The target is the ArnR1-like winged helix-turn-helix domain-containing protein from Ignisphaera aggregans.

Target sequence: MNRKRNKLLIVMDILETLSRESIAPTRLAIHVNMPYDRLINILRELESKGLIKIVDGSHSRSVVLTDKGLKLLEELRRIKNILSEYGLL

Starting binder: SEVEEAEKAAARLASAAFSLLRFIRMMVAYGIDVQDKDVKKLFKKLFKKLEKLLEEKVESVGNPKGLKKVVKKFKKYQKKAEKVLDD

The predicted pose of the binder on its target:
Amino acid sequence: MNRKRNKLLIVMDILETLSRESIAPTRLAIHVNMPYDRLINILRELESKGLIKIVDGSHSRSVVLTDKGLKLLEELRRIKNILSEYGLL
Amino acid sequence: SEVEEAEKAAARLASAAFSLLRFIRMMVAYGIDVQDKDVKKLFKKLFKKLEKLLEEKVESVGNPKGLKKVVKKFKKYQKKAEKVLDD
């Protein structure tokens, strides 16, 4: 049974997933192991801050990482590397 | 030498503290809630662990004067980060 993740770890999961592929919100919810309604609220918040875009096509939706979101992800990766170096992960 | 190795290790620890501070500031600039209890707890714990490693390294070489600047820089970054997190 998963314990609650803090919001930072959730955002990390989302951004890392999006760095590998653009993805439908329903599939992203499965990838990050969270209920769809909770994920879509987080995505709307991230979109409002310019970190991701939800792209509506006529037959599908996808979530894509923005340049701003990529910069945040790069900083997250730096932090992960630092934590790994000192055995804090 | 042992002192030179300690200075390099201490500089890396101060650089890690700066990277954490920079990231916290970026989160604030991006409108991410750093006042969230779990986020605050995470970063305070990380700074405390880095501080312990720094203290151990400094003590291992007898706390030479040459390490004072690096320790002061580390503590400055830590204090700045705590101010943002505790706002």

All structures here were predicted, and every binding outcome was computed from them rather than measured.

## Variant 1: positions 42 and 43

The predicted verdict on Leu42→Tyr/Phe43→Asp in the binder was much weaker binding. In the second helix, Leu42 had grazed target Asn6 and Leu8, and Phe43 had packed against Leu8. The variant found no reliable placement. A carboxylate probably suits that leucine poorly, though the tyrosine may share the blame.

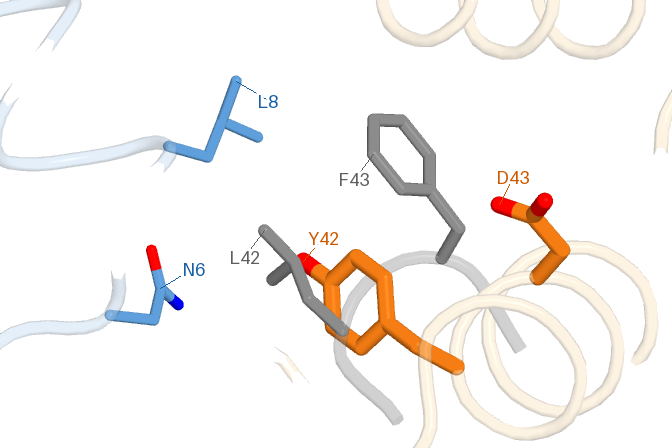
Leu42→Tyr/Phe43→Asp on the earlier pose near target Asn6 and Leu8, with old side chains gray, new ones orange and target residues blue. Here and below, any dashes link polar atoms that lie close in one sampled model; the description keeps to bonds found in a majority of the models.

## Variant 2: positions 30 and 50

The Tyr30→Phe/Leu50→Phe variant was predicted to bind about as well as the starting design, which remained the incumbent. Phe30, in the first helix, kept the tyrosine's contacts with target Leu51, Lys68 and Leu72, suggesting that the hydroxyl was dispensable. Phe50, in the second, added target Leu88 to its Tyr86 contact, but binder Phe23 lost target Leu8.

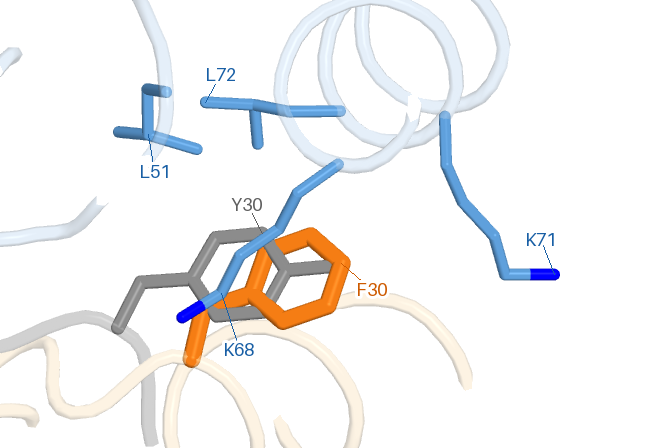
Tyr30→Phe beside target Leu51, Lys68, Lys71 and Leu72.

## Variant 3: positions 46 and 84

The predicted affinity of Leu46→Gln/Val84→Ile came out ahead, making it the incumbent. Gln46 kept the leucine's contact with target Leu83 but gave up Leu88, while binder Leu20 gained target Leu83 and binder Leu42 gained target Leu89. Position 84, in the third helix, had no lasting target contact before or after. Neighboring side chains may have settled better, but neither edit was tested alone.

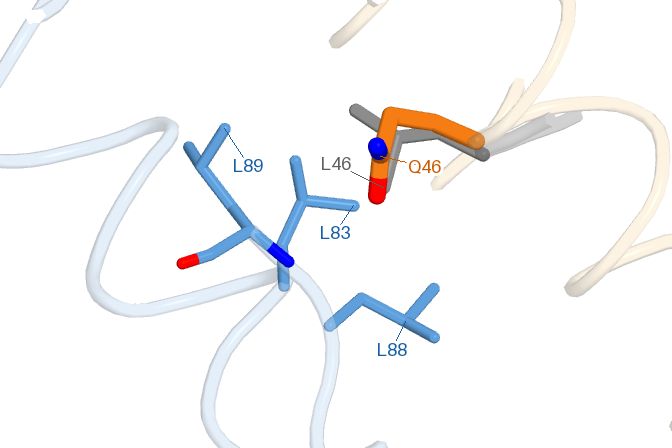
Leu46→Gln beside target Leu83, Leu88 and Leu89.

## Variant 4: positions 27 and 30

Modelled binding under Met27→Gln/Tyr30→Leu was impaired. Gln27 packed against target Leu8, which the methionine had only brushed. Leu30 left the tyrosine's patch for target Leu8, Val11 and Lys49, with a backbone hydrogen bond to Lys7. The binder shifted, and its Phe23 lost target Leu72 and Glu75, so the new contacts apparently did not repay the old.

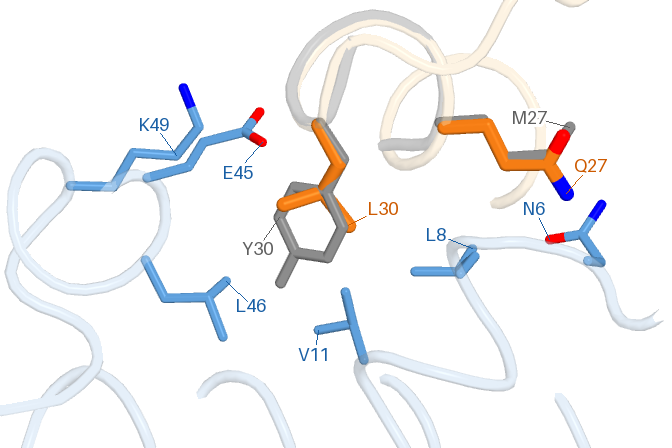
Met27→Gln/Tyr30→Leu near target Leu8, Val11 and Lys49, with the old binder laid onto the new pose.

## Variant 5: positions 20 and 30

For Leu20→Phe/Tyr30→Phe, the computed verdict was weaker binding. Phe30 again preserved the tyrosine's contacts. Phe20, in the first helix, added target Ile82 to Ile79 and Leu83, but binder Leu42 lost target Leu8 and Leu89. Since Phe30 had been tolerated in variant 2, the extra bulk at 20 was the likelier cause.

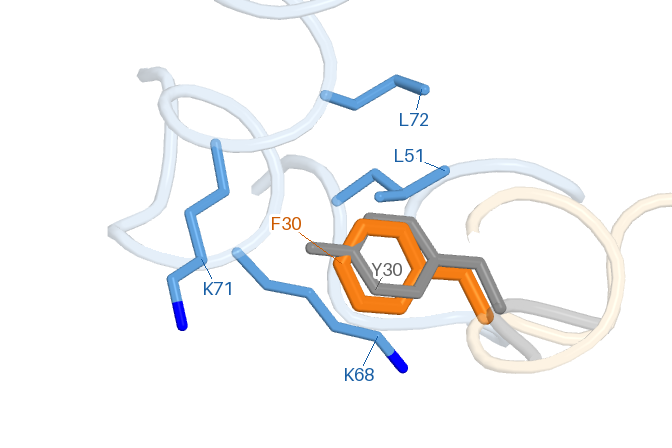
Tyr30→Phe with target Leu51, Lys68, Lys71 and Leu72.

## Variant 6: positions 26 and 30

The Met26→Tyr/Tyr30→Trp variant was predicted to bind far worse. Tyr26 kept target Glu75 but lost Leu72, and Trp30 lay against target Lys68 and Lys71, abandoning Leu51 and Leu72. Both larger rings thus gave up Leu72, perhaps because they could not nestle into this hydrophobic patch.

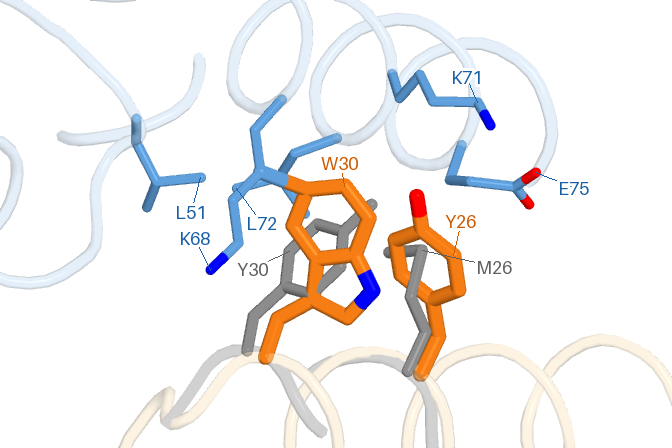
Met26→Tyr/Tyr30→Trp near target Leu51, Lys68, Lys71, Leu72 and Glu75.

## Variant 7: positions 12 and 49

In predicted affinity, Arg12→Trp/Lys49→Leu fell behind the incumbent. Trp12, in the first helix, packed against target Tyr86, where the arginine had only skimmed Glu85 and Tyr86. Leu49, in the second, lost the lysine's contact with target Leu88. The pose moved and binder Leu13 lost Tyr86, so the tryptophan may simply have displaced an existing contact.

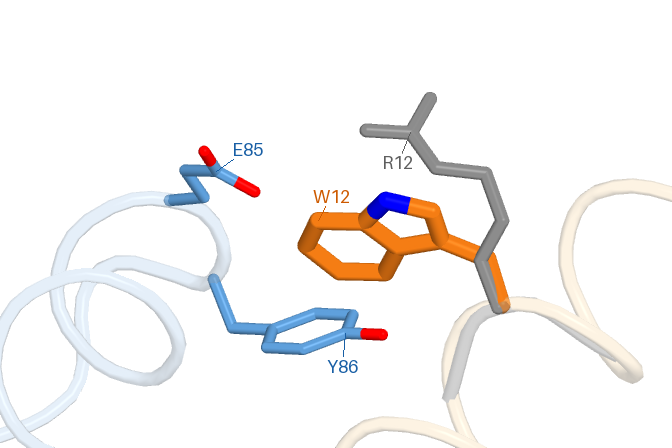
Arg12→Trp near target Glu85 and Tyr86, with the old binder laid onto the new pose.

## Variant 8: position 42

Predicted binding under Leu42→Phe was roughly preserved, and the incumbent stayed. The ring kept target Leu8 and Leu89 and also reached Leu83, while binder Phe23 lost Leu8. This looked like an even trade within one hydrophobic cluster.

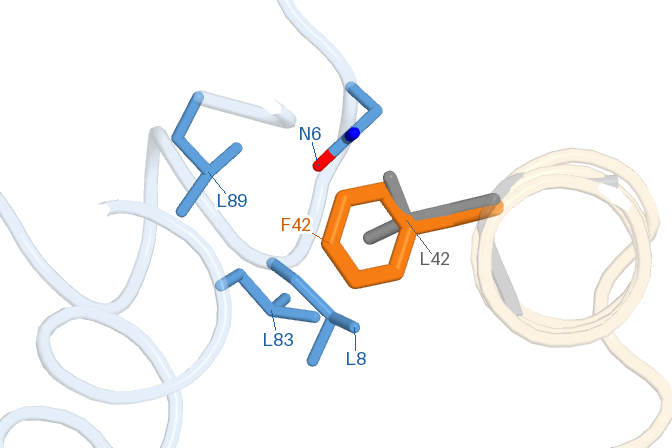
Leu42→Phe among target Asn6, Leu8, Leu83 and Leu89.

## Variant 9: positions 16 and 46

The modelled verdict on Ala16→Gly/Gln46→Tyr was a steep loss of binding. Position 16 touched the target only lightly, at Ile82 and Tyr86 before and Ile79 and Ile82 after. Tyr46 kept target Leu83, but binder Leu20 lost it and binder Leu42 lost target Leu8. Glycine may have loosened the first helix, or the tyrosine may have crowded its neighbors.

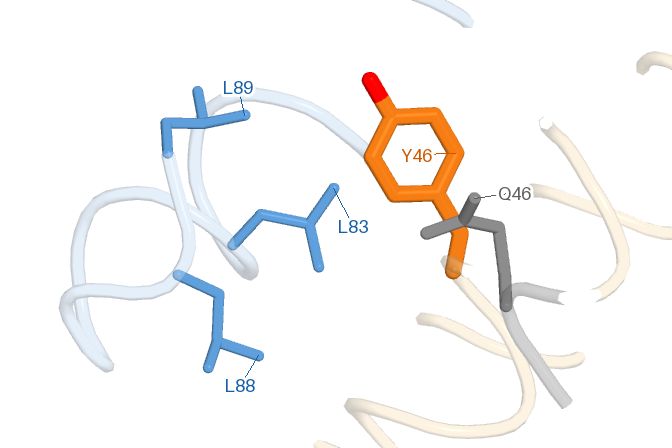
Gln46→Tyr beside target Leu83, Leu88 and Leu89.

## Variant 10: positions 32 and 53

The Ile32→Val/Leu53→Ala variant was expected to bind much worse. Ile32, in the loop after the first helix, had rested on target Lys49 and Leu72, and Leu53, in the second helix, on target Tyr86. With both shortened, no dependable pose emerged, plausibly because packing was thinned at both ends of the interface.

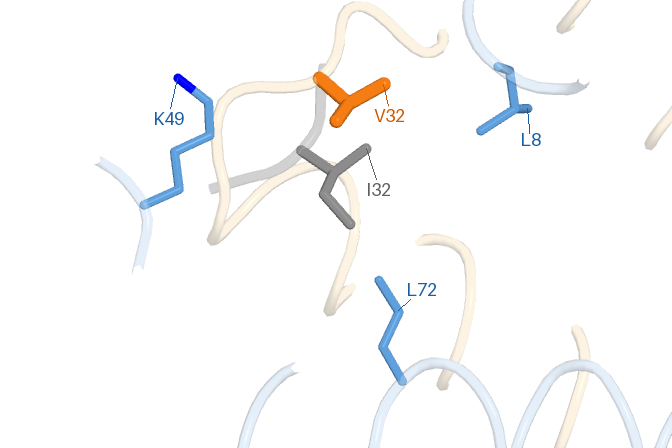
Ile32→Val near target Leu8, Lys49 and Leu72.

## Variant 11: positions 13 and 23

The computed affinity of Leu13→Ile/Phe23→Ser trailed far behind. Ile13 only grazed target Tyr86, against which the leucine had packed. Phe23, central in the first helix, had covered target Leu8, Leu72, Glu75, Leu76 and Ile79. Serine kept only Ile79 and Glu75, hydrogen-bonding to the latter, probably a poor substitute for burying that much nonpolar surface.

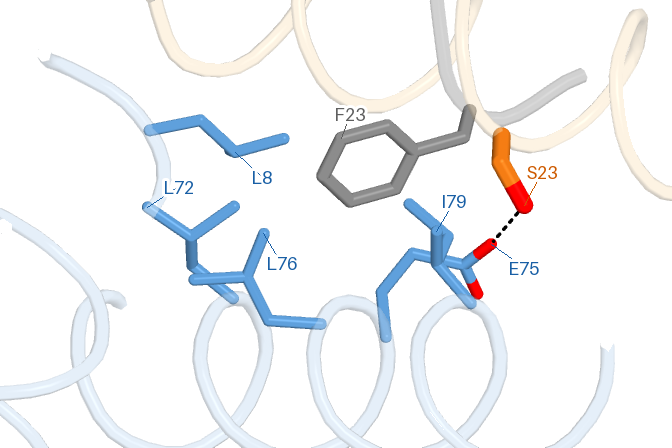
Phe23→Ser facing target Leu8, Leu72, Glu75, Leu76 and Ile79.

## Variant 12: positions 13 and 42

Binding under Leu13→Arg/Leu42→Lys was predicted to be severely impaired. The leucines had packed against target Tyr86 and against target Leu8 and Leu89, respectively, and the variant could not be placed with confidence. Both edits put charge at hydrophobic contacts, and Lys42 may also have been repelled by target Arg5 and Lys7.

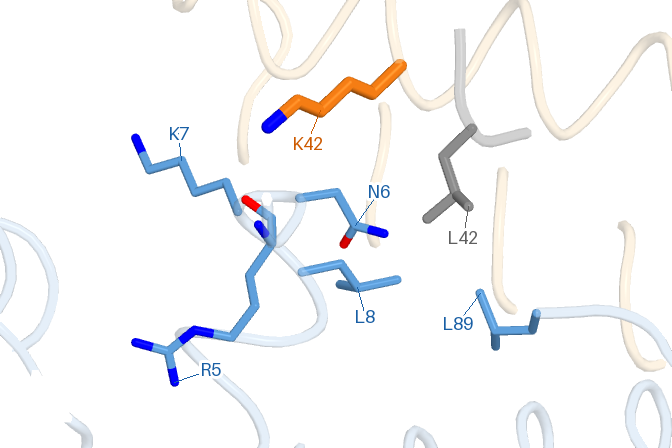
Leu42→Lys on the earlier pose, near target Arg5, Asn6, Lys7, Leu8 and Leu89.

## Variant 13: positions 19 and 49

The predicted verdict on Ser19→Ala/Lys49→Gln was stronger binding, and it became the incumbent. Ser19 had only skirted target Arg78, Ile79 and Ile82, whereas Ala19 packed against Ile82 and Leu83. Gln49 retained just a light touch on target Leu88. The pose shifted, ending the close approach of binder Arg22 to target Arg78. Alanine suits both a helix and a nonpolar surface, but its share of the gain was not isolated.

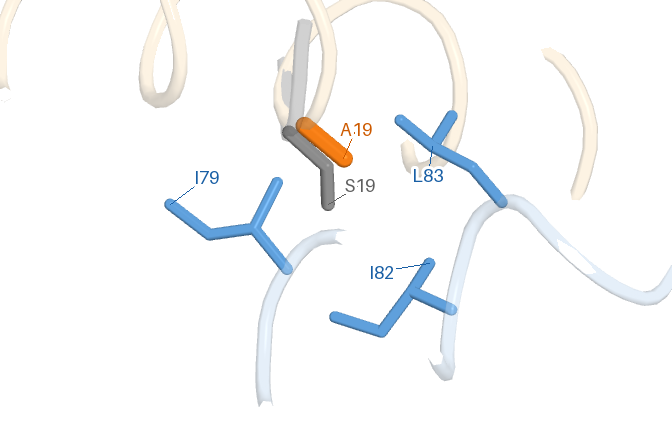
Ser19→Ala near target Ile79, Ile82 and Leu83, with the old binder laid onto the new pose.

## Variant 14: position 23

The Phe23→Leu variant was predicted to bind better and took over as the incumbent. In the preceding pose, the ring had touched target Leu8, Met12, Leu76, Ile79 and Leu89; leucine kept only Leu76 and Ile79. The binder shifted again, with its Leu20 regaining target Ile79 and its Leu42 regaining target Leu89, although the salt bridge from binder Arg12 to target Glu85 was lost. A smaller hydrophobic side chain apparently let its neighbors seat better.

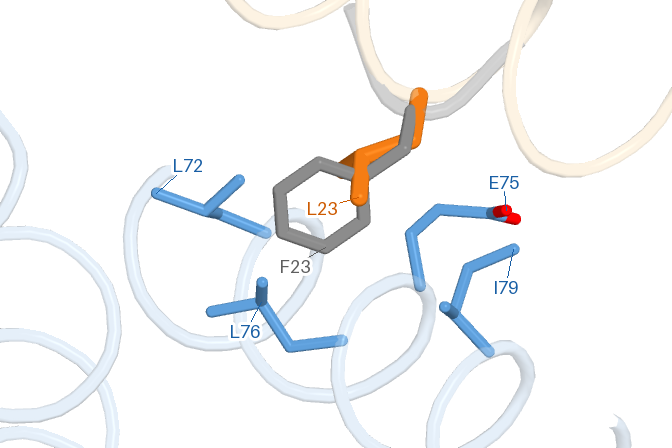
Phe23→Leu near target Leu72, Glu75, Leu76 and Ile79, with the old binder laid onto the new pose.

## Variant 15: position 18

The modelled affinity of Phe18→Lys came out far behind. Neither side chain held a contact with the target, so direct contacts did not explain the result. Yet binder Leu20, Leu23 and Met26 lost target Ile79, Leu76 and Leu72, respectively, hinting that Phe18 helped position the first helix.

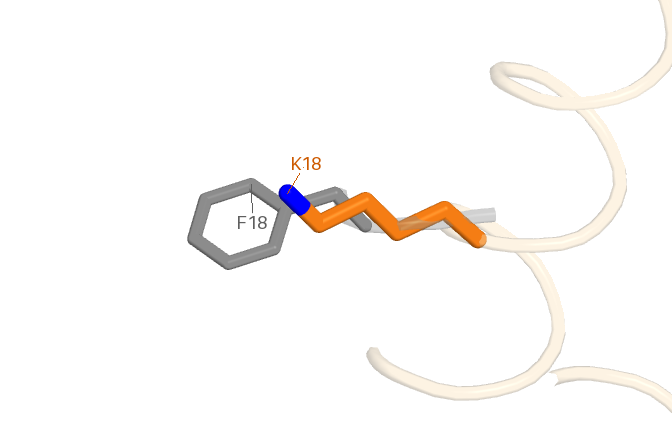
Phe18→Lys, with no target residue close enough to be drawn.

## Variant 16: positions 39 and 46

Computed binding under Val39→Leu/Gln46→Asp was badly impaired. In the second helix, position 39 traded a glancing contact with target Leu8 for packing on Asn6, and position 46 moved from target Leu83 to Leu88. The first helix lost the same contacts as in variant 15. A charge among the target's leucines was a plausible cause, though Leu39 could have contributed.

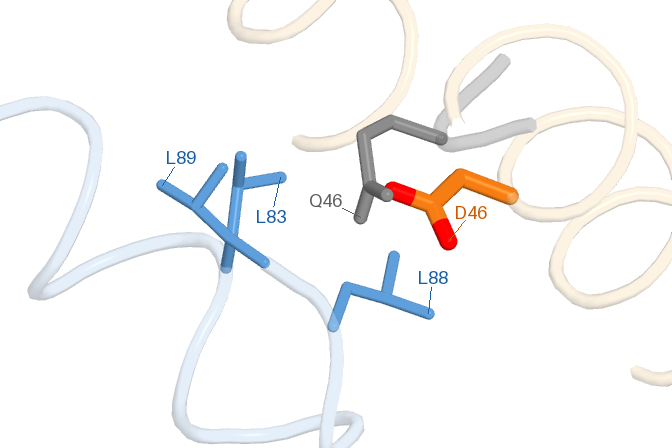
Gln46→Asp beside target Leu83, Leu88 and Leu89.

## Variant 17: position 30

For Tyr30→Leu alone, the predicted verdict was far weaker binding. Leucine kept target Lys68 and Leu72 but lost Leu51, and binder Asp38 lost its backbone hydrogen bond to target Asn6. Taken with the phenylalanine and tryptophan variants, this suggested that the patch needs a single aromatic ring to span it.

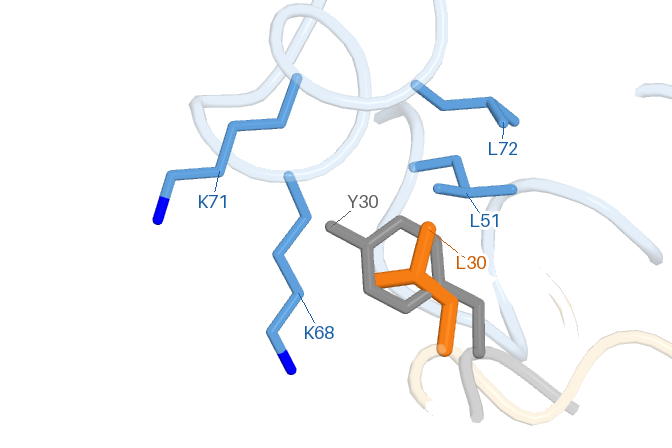
Tyr30→Leu beside target Leu51, Lys68, Lys71 and Leu72.

## What the target wants

The best design was variant 14, carrying Ser19→Ala/Phe23→Leu/Leu46→Gln/Lys49→Gln/Val84→Ile. It had a confidently modelled interface and was predicted to bind far better than the starting design.

Final binder: SEVEEAEKAAARLASAAFALLRLIRMMVAYGIDVQDKDVKKLFKKQFKQLEKLLEEKVESVGNPKGLKKVVKKFKKYQKKAEKILDD

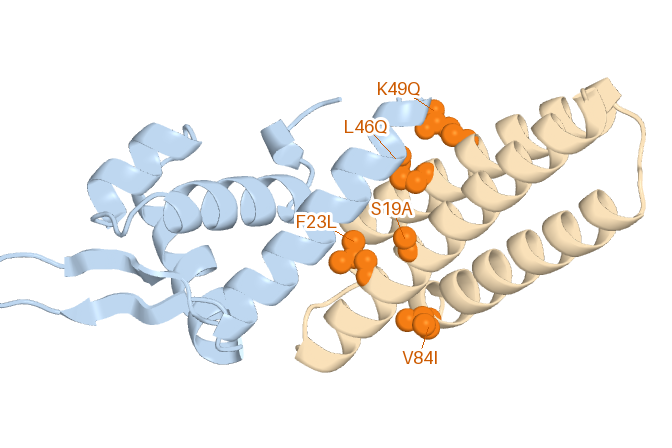
The final complex, with the target pale blue, the binder pale orange and side chains that differ from the start as orange spheres.

The predictions favored two helices presenting well-fitted, mostly aliphatic side chains. In the first, binder Leu20, Leu23 and Met26 covered target Leu72, Leu76 and Ile79, with a salt bridge from binder Arg22 to target Glu75 alongside. Position 30 did best with tyrosine or phenylalanine, spanning target Leu51, Lys68 and Leu72. Binder Met27, Leu42 and Phe43 gathered around target Leu8, and binder Leu13, Leu50 and Leu53 around target Tyr86. Alanine at 19 and neutral glutamines at 46 and 49 were favored, though only as parts of paired edits.

The predictions disfavored leucine at 30 and lysine at 18, even though position 18 lay off the interface. On the weaker evidence of paired edits, they also argued against charges at 13, 42, 43 or 46, serine at 23, trimming 32 and 53, and larger rings at 20, 26, 30 or 46. Extra bulk was at best neutral, and the only single edit predicted to improve binding made a hydrophobic side chain smaller.